# Side chains at the interface: a minibinder for a PepSY domain-containing protein

The starting design was a helical minibinder of 94 residues, modelled against a PepSY domain-containing protein from Bacteroidia.

Starting binder: SMRELLEAVRDYVESEEYREALERMSPEEIMIAQKATIAFFAALLAELKREAKGMSPEEAAELIEILKSTYRKASELSFEIHEEKKRRREAAQQ

Target: MRKLIILILALIPFISSCKKDKEADSNMQIREIAWNSLTEQSKSTVIIDWKQAPVTESTYNQKSVYAVVFKTSDDALLGPITVYVDILTKEVLGQALRD

The binder presented its third and fourth helices to the target. On helix 3, I38 rested against target S73, while F41 and L45 met target L77. On helix 4, K68 and R72 lay against target L78, and Y71 hydrogen-bonded to target D74 while packing against that residue and both leucines. Farther along, F79 covered target E40, Q41 and S44.

All structures and effects described here are model predictions, untested by experiment. Each mutant was built from and compared with the best design so far, called the parent. Residues belong to the binder unless identified as the target's.

## 1. F41->M + Y71->H

The F41->M + Y71->H mutant was predicted to engage the target less strongly than the parent did. Both original rings had touched target L77, and Y71 had also bonded to target D74. The mutant could not be placed reliably, but flexible methionine and smaller histidine may have covered this patch less well.

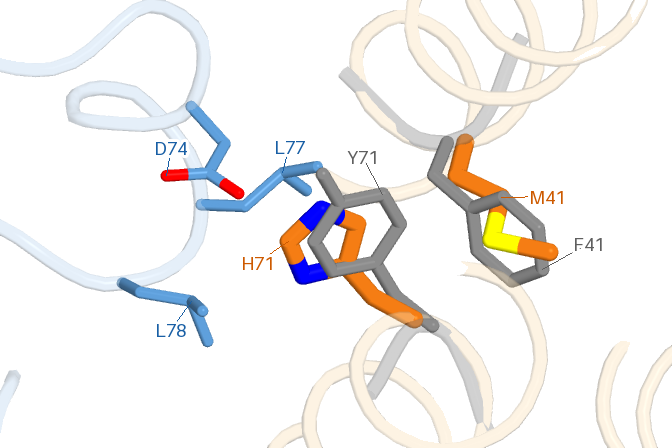
F41->M + Y71->H overlaid on the parent's pose near target D74, L77 and L78, with old side chains gray, new ones orange and target residues blue. Here and below, any dashes link polar atoms that lie close in one sampled model; the discussion ignores those that don't recur across predictions.

## 2. A42->R + F79->N

Predicted affinity following A42->R + F79->N turned out lower. A42 on helix 3 had only grazed target L77, whereas F79 had rested on target E40, Q41 and S44. No dependable pose emerged. A bulky charge beside a leucine could have been costly, as could the loss of the ring.

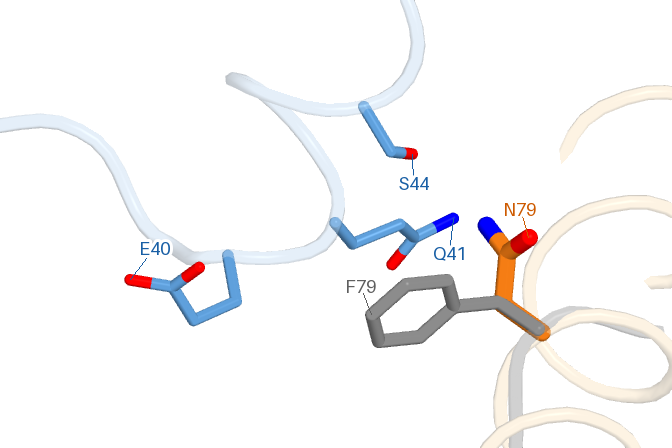
F79->N overlaid on the parent's pose near target E40, Q41 and S44.

## 3. I38->N + Y71->S

I38->N + Y71->S left the binder's modelled hold looser than the parent's. The new contacts were uncertain. Asparagine made the side chain facing target S73 polar, and serine was probably too short to reproduce the tyrosine's contacts with target D74, L77 and L78.

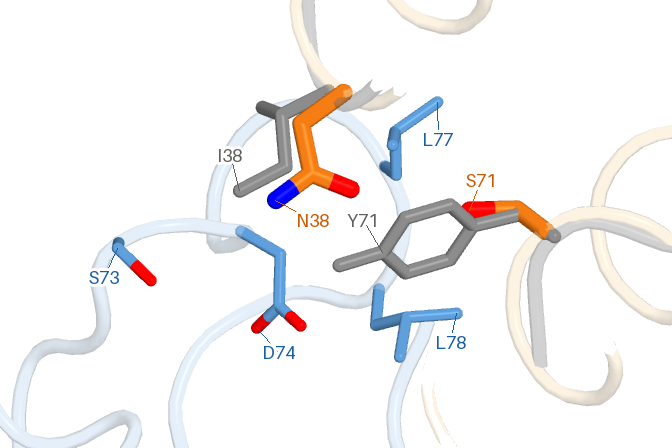
I38->N + Y71->S on the parent's pose, with target S73, D74, L77 and L78.

## 4. A42->I

For predicted binding, A42->I was roughly neutral. Where alanine had scarcely reached target L77 from helix 3, isoleucine packed against target A76 and L77. The site evidently had room for a larger hydrophobic group, but extra contact brought no clear gain, and the mutation was not kept.

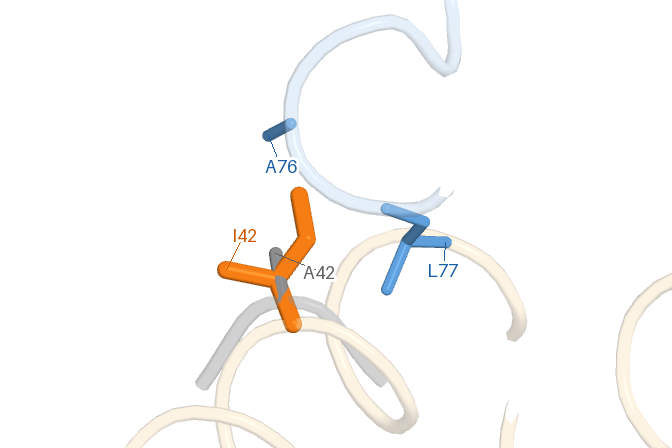
A42->I beside target A76 and L77.

## 5. E47->A + I66->M

With E47->A + I66->M in place, the target was predicted to be engaged about as well as by the parent. Neither E47 on helix 3 nor I66 on helix 4 had made lasting contact with the target, which may explain the tolerance, although the mutant's pose was uncertain. The parent was retained.

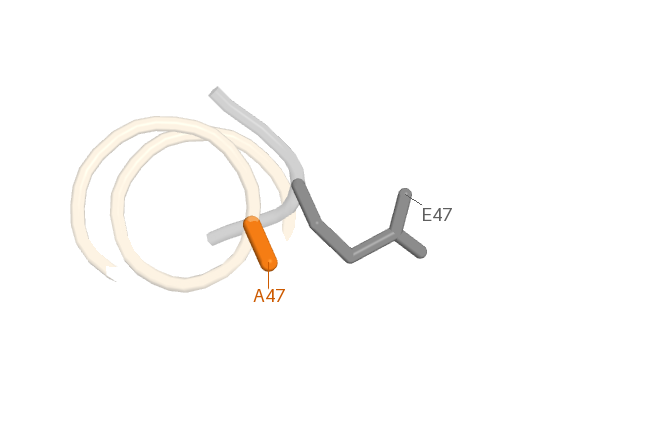
E47->A, with no target residue near enough to draw.

## 6. E14->R + F79->E

The E14->R + F79->E mutant engaged the target less strongly than the parent did in the model. E14 on helix 1 had no stable target contact, while F79 had lain against target E40, Q41 and S44. Glutamate might have been repelled by target E40, but there was no reliable pose to show it, and the charge reversal on helix 1 could also have mattered.

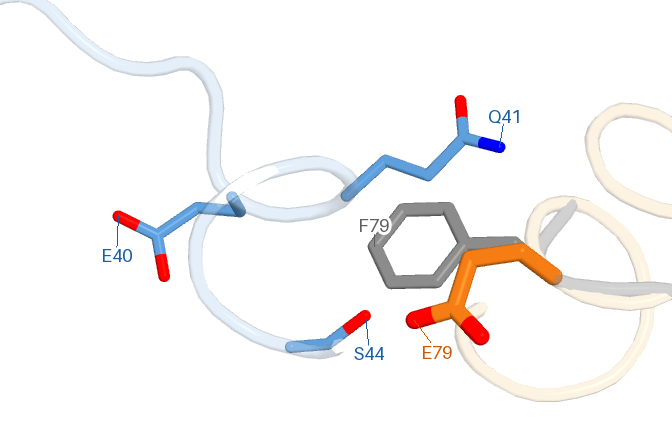
F79->E superposed on the parent's pose beside target E40, Q41 and S44.

## 7. K68->N + Y71->R

Computed affinity following K68->N + Y71->R came out lower. Both original helix 4 residues had leaned on target L78. The mutant's placement was unresolved, but asparagine lacks lysine's long hydrocarbon stem, and arginine, though able in principle to pair with target D74, may have been a poor substitute for a ring beside leucines.

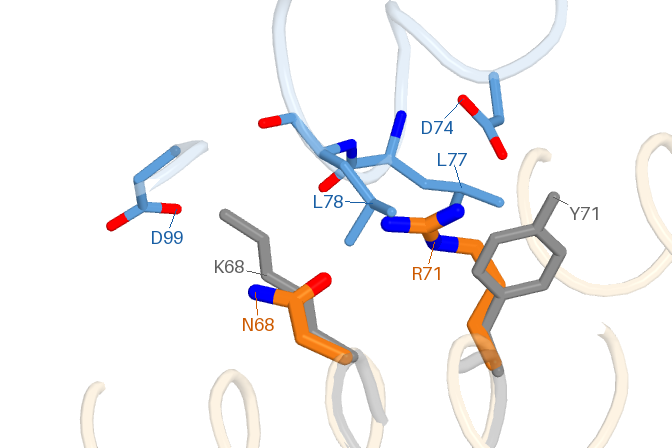
K68->N + Y71->R on the parent's pose, with target D74, L77, L78 and D99.

## 8. Q34->F

Q34->F left the predicted hold on the target looser than the parent's. This helix 3 glutamine had made no persistent target contact, and with the nonpolar ring in its place the binder found no convincing pose. The contacts did not explain the loss.

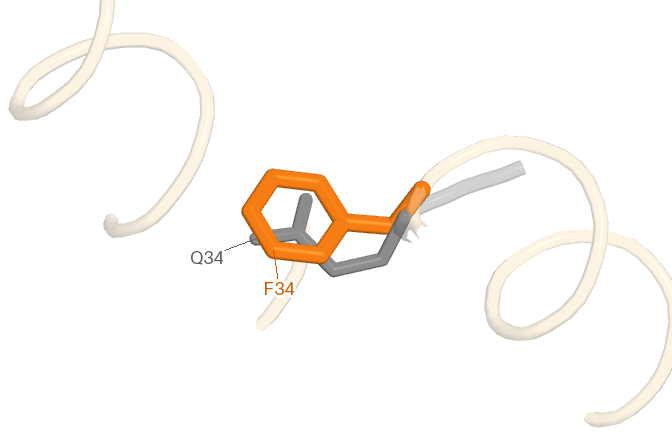
Q34->F overlaid on the parent's pose, with no target residue close enough to show.

## 9. L45->I + F79->Y

For modelled binding, L45->I + F79->Y was detrimental. L45 had met target L77, and F79 the patch around target Q41. Both mutations were conservative, one moving a branch toward the backbone and the other adding a hydroxyl. Either might have disturbed the fit, but no trustworthy pose showed how.

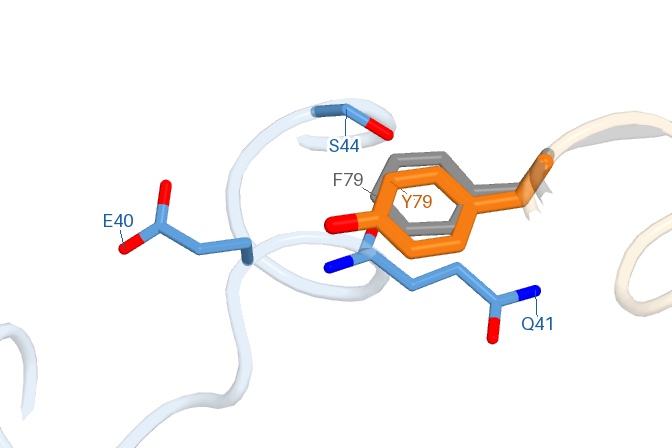
F79->Y on the parent's pose beside target E40, Q41 and S44.

## 10. K68->V + S75->T

With K68->V + S75->T in place, predicted engagement was worse than the parent's. K68 had packed against target L78, and S75 had brushed target Q41 and D74. The new contacts could not be assigned. Both replacements branch at the beta carbon, which tends to be unfavorable in a helix and may have strained helix 4.

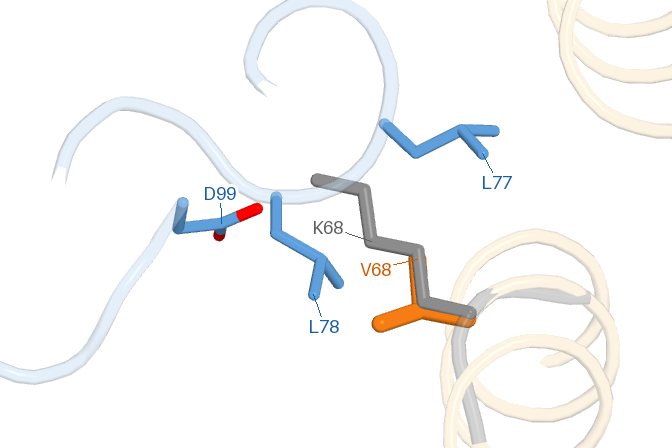
K68->V superposed on the parent's pose near target L77, L78 and D99.

## 11. F41->V + L45->F

The F41->V + L45->F mutant was computed to engage the target less strongly than the parent did. These positions, a turn apart on helix 3, had both contacted target L77. Shrinking one and enlarging the other plausibly spoiled the surface that received this leucine, though the resulting arrangement was unclear.

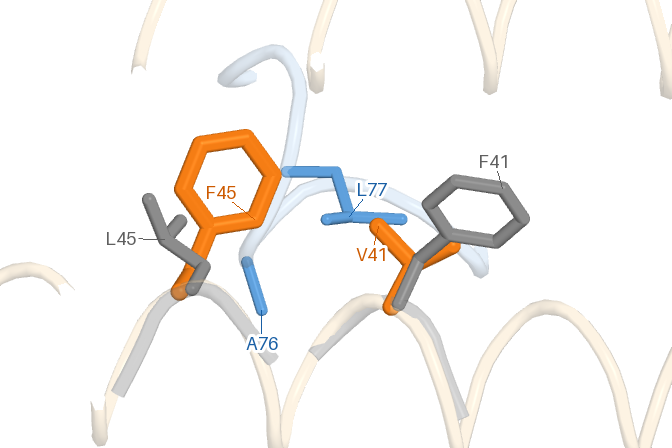
F41->V + L45->F on the parent's pose, with target A76 and L77.

## 12. Q34->F + A42->L

Predicted affinity following Q34->F + A42->L turned out far higher. On helix 3, F34 reached target T45 where glutamine had had no steady partner, and L42 turned alanine's glancing contact with target L77 into real packing. The binder also shifted: M31 met target E40 and Q41, L45 gained target A76, and F79 left target E40.

Q34->F alone had been harmful, so the ring's value apparently depended on L42, perhaps through the altered pose. A42->L was not tried alone, and isoleucine there had been neutral, so leucine could not be given sole credit. The double mutant became the parent.

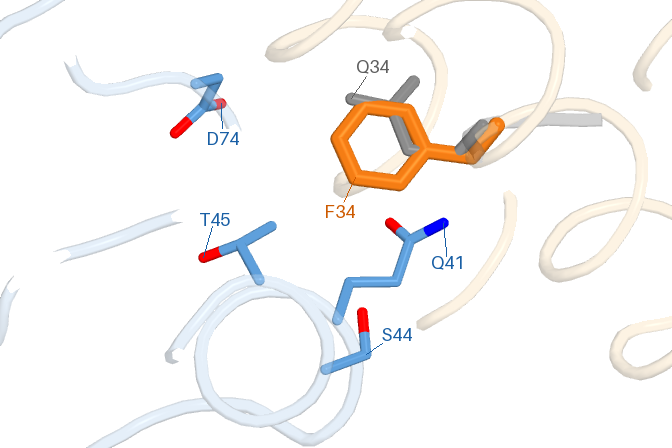
Q34->F, with the old binder laid onto the new pose, near target Q41, S44, T45 and D74.

## 13. I30->L + E65->M

I30->L + E65->M left the modelled hold tighter than the parent's. I30 on helix 3 had skimmed target Q41, but leucine made no regular contact, and position 65 on helix 4 made none before or after. Elsewhere, S75 gained a backbone hydrogen bond with target Q41, suggesting an indirect effect on how the helices sat. Both mutations were carried forward.

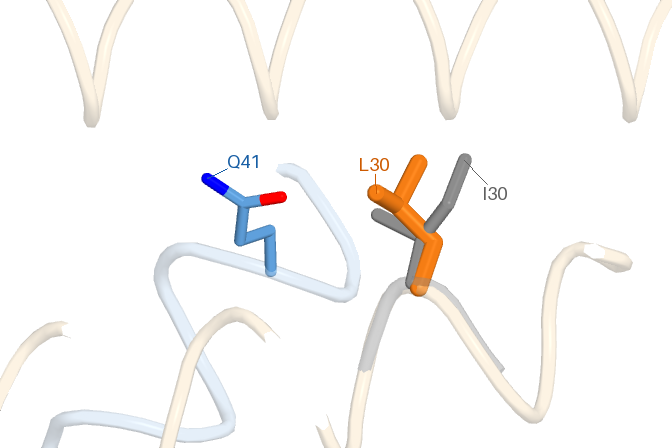
I30->L beside target Q41.

## 14. R72->A + E83->Q

For predicted binding, R72->A + E83->Q was severely detrimental. On helix 4, R72 had packed against target L78 and hydrogen-bonded to the backbone of target R98, while E83 had touched target T39. The mutant had no reliable pose. Alanine could hardly have filled either of arginine's roles, although removing the charge at position 83 may have contributed too.

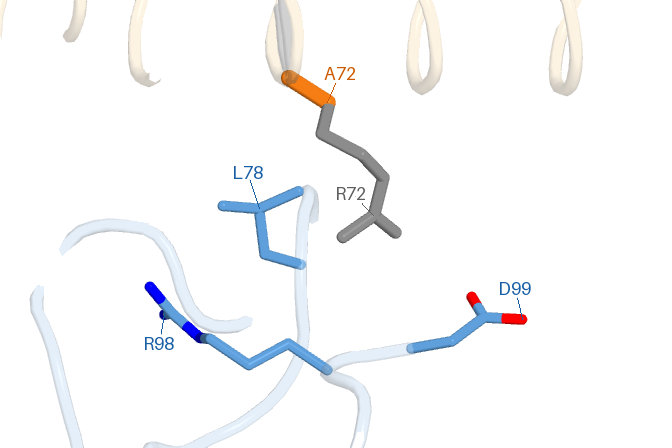
R72->A on the parent's pose near target L78, R98 and D99.

## 15. S78->R

With S78->R in place, the target was engaged far worse in the model than by the parent. This helix 4 serine had hydrogen-bonded to target Q41. Arginine's contacts were undetermined, but it was probably too large for a space that suited a small hydroxyl group.

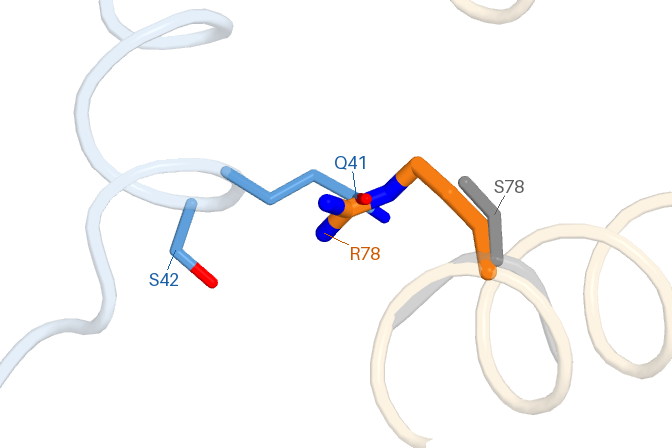
S78->R overlaid on the parent's pose beside target Q41 and S42.

## 16. S75->Y

The S75->Y mutant was predicted to engage the target much less strongly than the parent did. Tyrosine kept the backbone hydrogen bond with target Q41, added a hydrogen bond to target S42 and reached target L78. Farther along helix 4, however, K86 lost its salt bridge with target E40. Accommodating the ring may have displaced the helix, so that local gains cost more elsewhere.

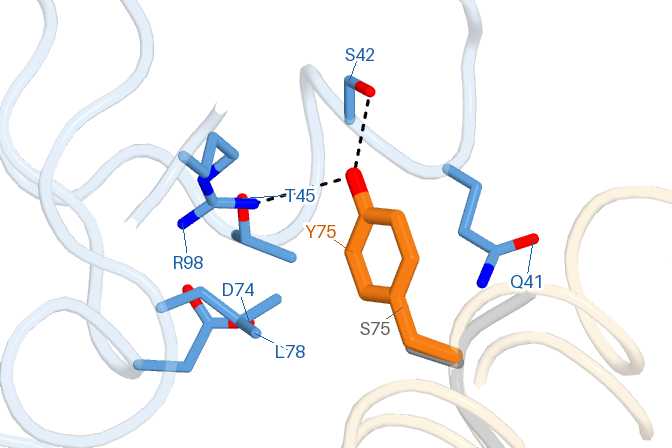
S75->Y, with the old binder laid onto the new pose, among target Q41, S42, T45, D74, L78 and R98.

## 17. F34->T + Y71->W

Computed affinity following F34->T + Y71->W was far lower. F34 had covered target Q41 and T45, and Y71 had still bonded to target D74 beside the leucines. No credible pose resulted. Threonine offers less packing surface, while tryptophan is bulkier than tyrosine and lacks its hydroxyl, so either could have been responsible.

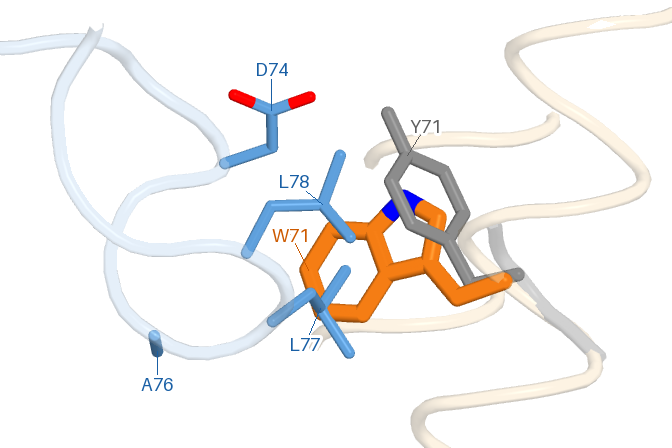
Y71->W on the parent's pose, with target D74, A76, L77 and L78.

## 18. F79->D

F79->D left the predicted hold far tighter than the parent's. In this parent, the helix 4 ring had packed only against target T39. Aspartate kept that contact, hydrogen-bonded to the same threonine, and added packing and a backbone hydrogen bond with target Q41. The mutant became the parent.

A short hydrogen-bond acceptor seemed to suit this polar patch. The related asparagine and glutamate had appeared in poorer mutants, but each came with a second mutation and before the pose shifted. The benefit may therefore have depended on the newer pose, on aspartate's particular length and charge, or on both.

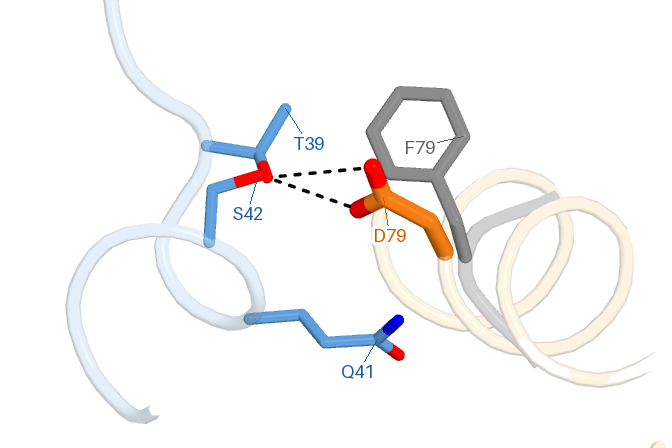
F79->D beside target T39, Q41 and S42.

## 19. R72->E

For modelled binding, R72->E was strongly detrimental. Arginine had lain along target L78 and bonded to the backbone of target R98. The mutant could not be positioned with confidence, but glutamate's shorter, negative side chain cannot donate a hydrogen bond and presumably failed to replace those contacts. This single mutation showed that position 72 mattered in itself.

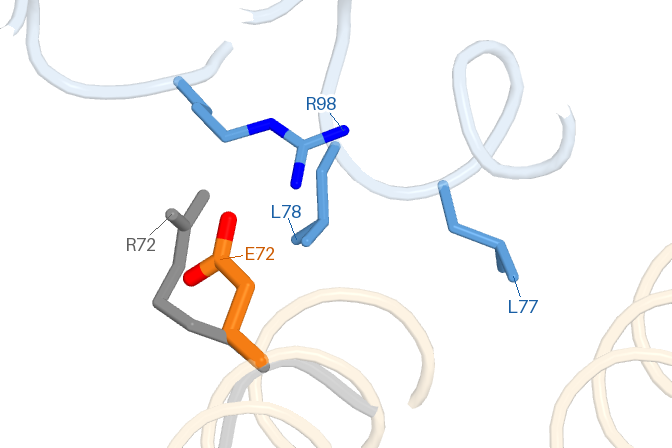
R72->E on the parent's pose near target L77, L78 and R98.

## The final design and what the target wants

The best design overall was mutant 18, which carried I30->L + Q34->F + A42->L + E65->M + F79->D. It was predicted to bind far better than the starting design, with a confidently modelled interface.

Final binder: SMRELLEAVRDYVESEEYREALERMSPEELMIAFKATIAFFLALLAELKREAKGMSPEEAAELIMILKSTYRKASELSDEIHEEKKRRREAAQQ

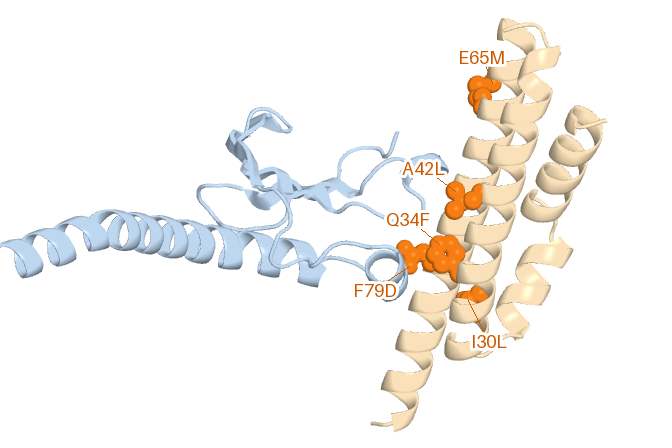
The whole final complex, with the target pale blue, the binder pale orange and side chains that differ from the start as orange spheres.

The predictions favored a hydrophobic cradle around target A76, L77 and L78, formed by F41, L42, L45 and probably the stem of K68. Beside it they favored side chains that both pack and hydrogen-bond: tyrosine at 71 for target D74, and arginine at 72 for target L78 and the backbone of target R98.

Along the target's more polar stretch from T39 to T45, they favored nonpolar cover from M31 and F34, the latter in combination with L42. Small polar residues suited helix 4 here, with S75, S78 and D79 bonding to target Q41 and D79 also to target T39. At the edge, E83 touched target T39, while H82 packed against target E40 and K86 formed a salt bridge with it.

The predictions argued against bulky residues at 75 and 78 and an acidic residue at 72. Every mutant that replaced F41, L45, K68 or Y71 also fared worse, although each carried two mutations, so the case for those individual residues was less direct. Added contacts alone did not guarantee a gain, and a side chain was best judged together with its neighbors and the pose they shared.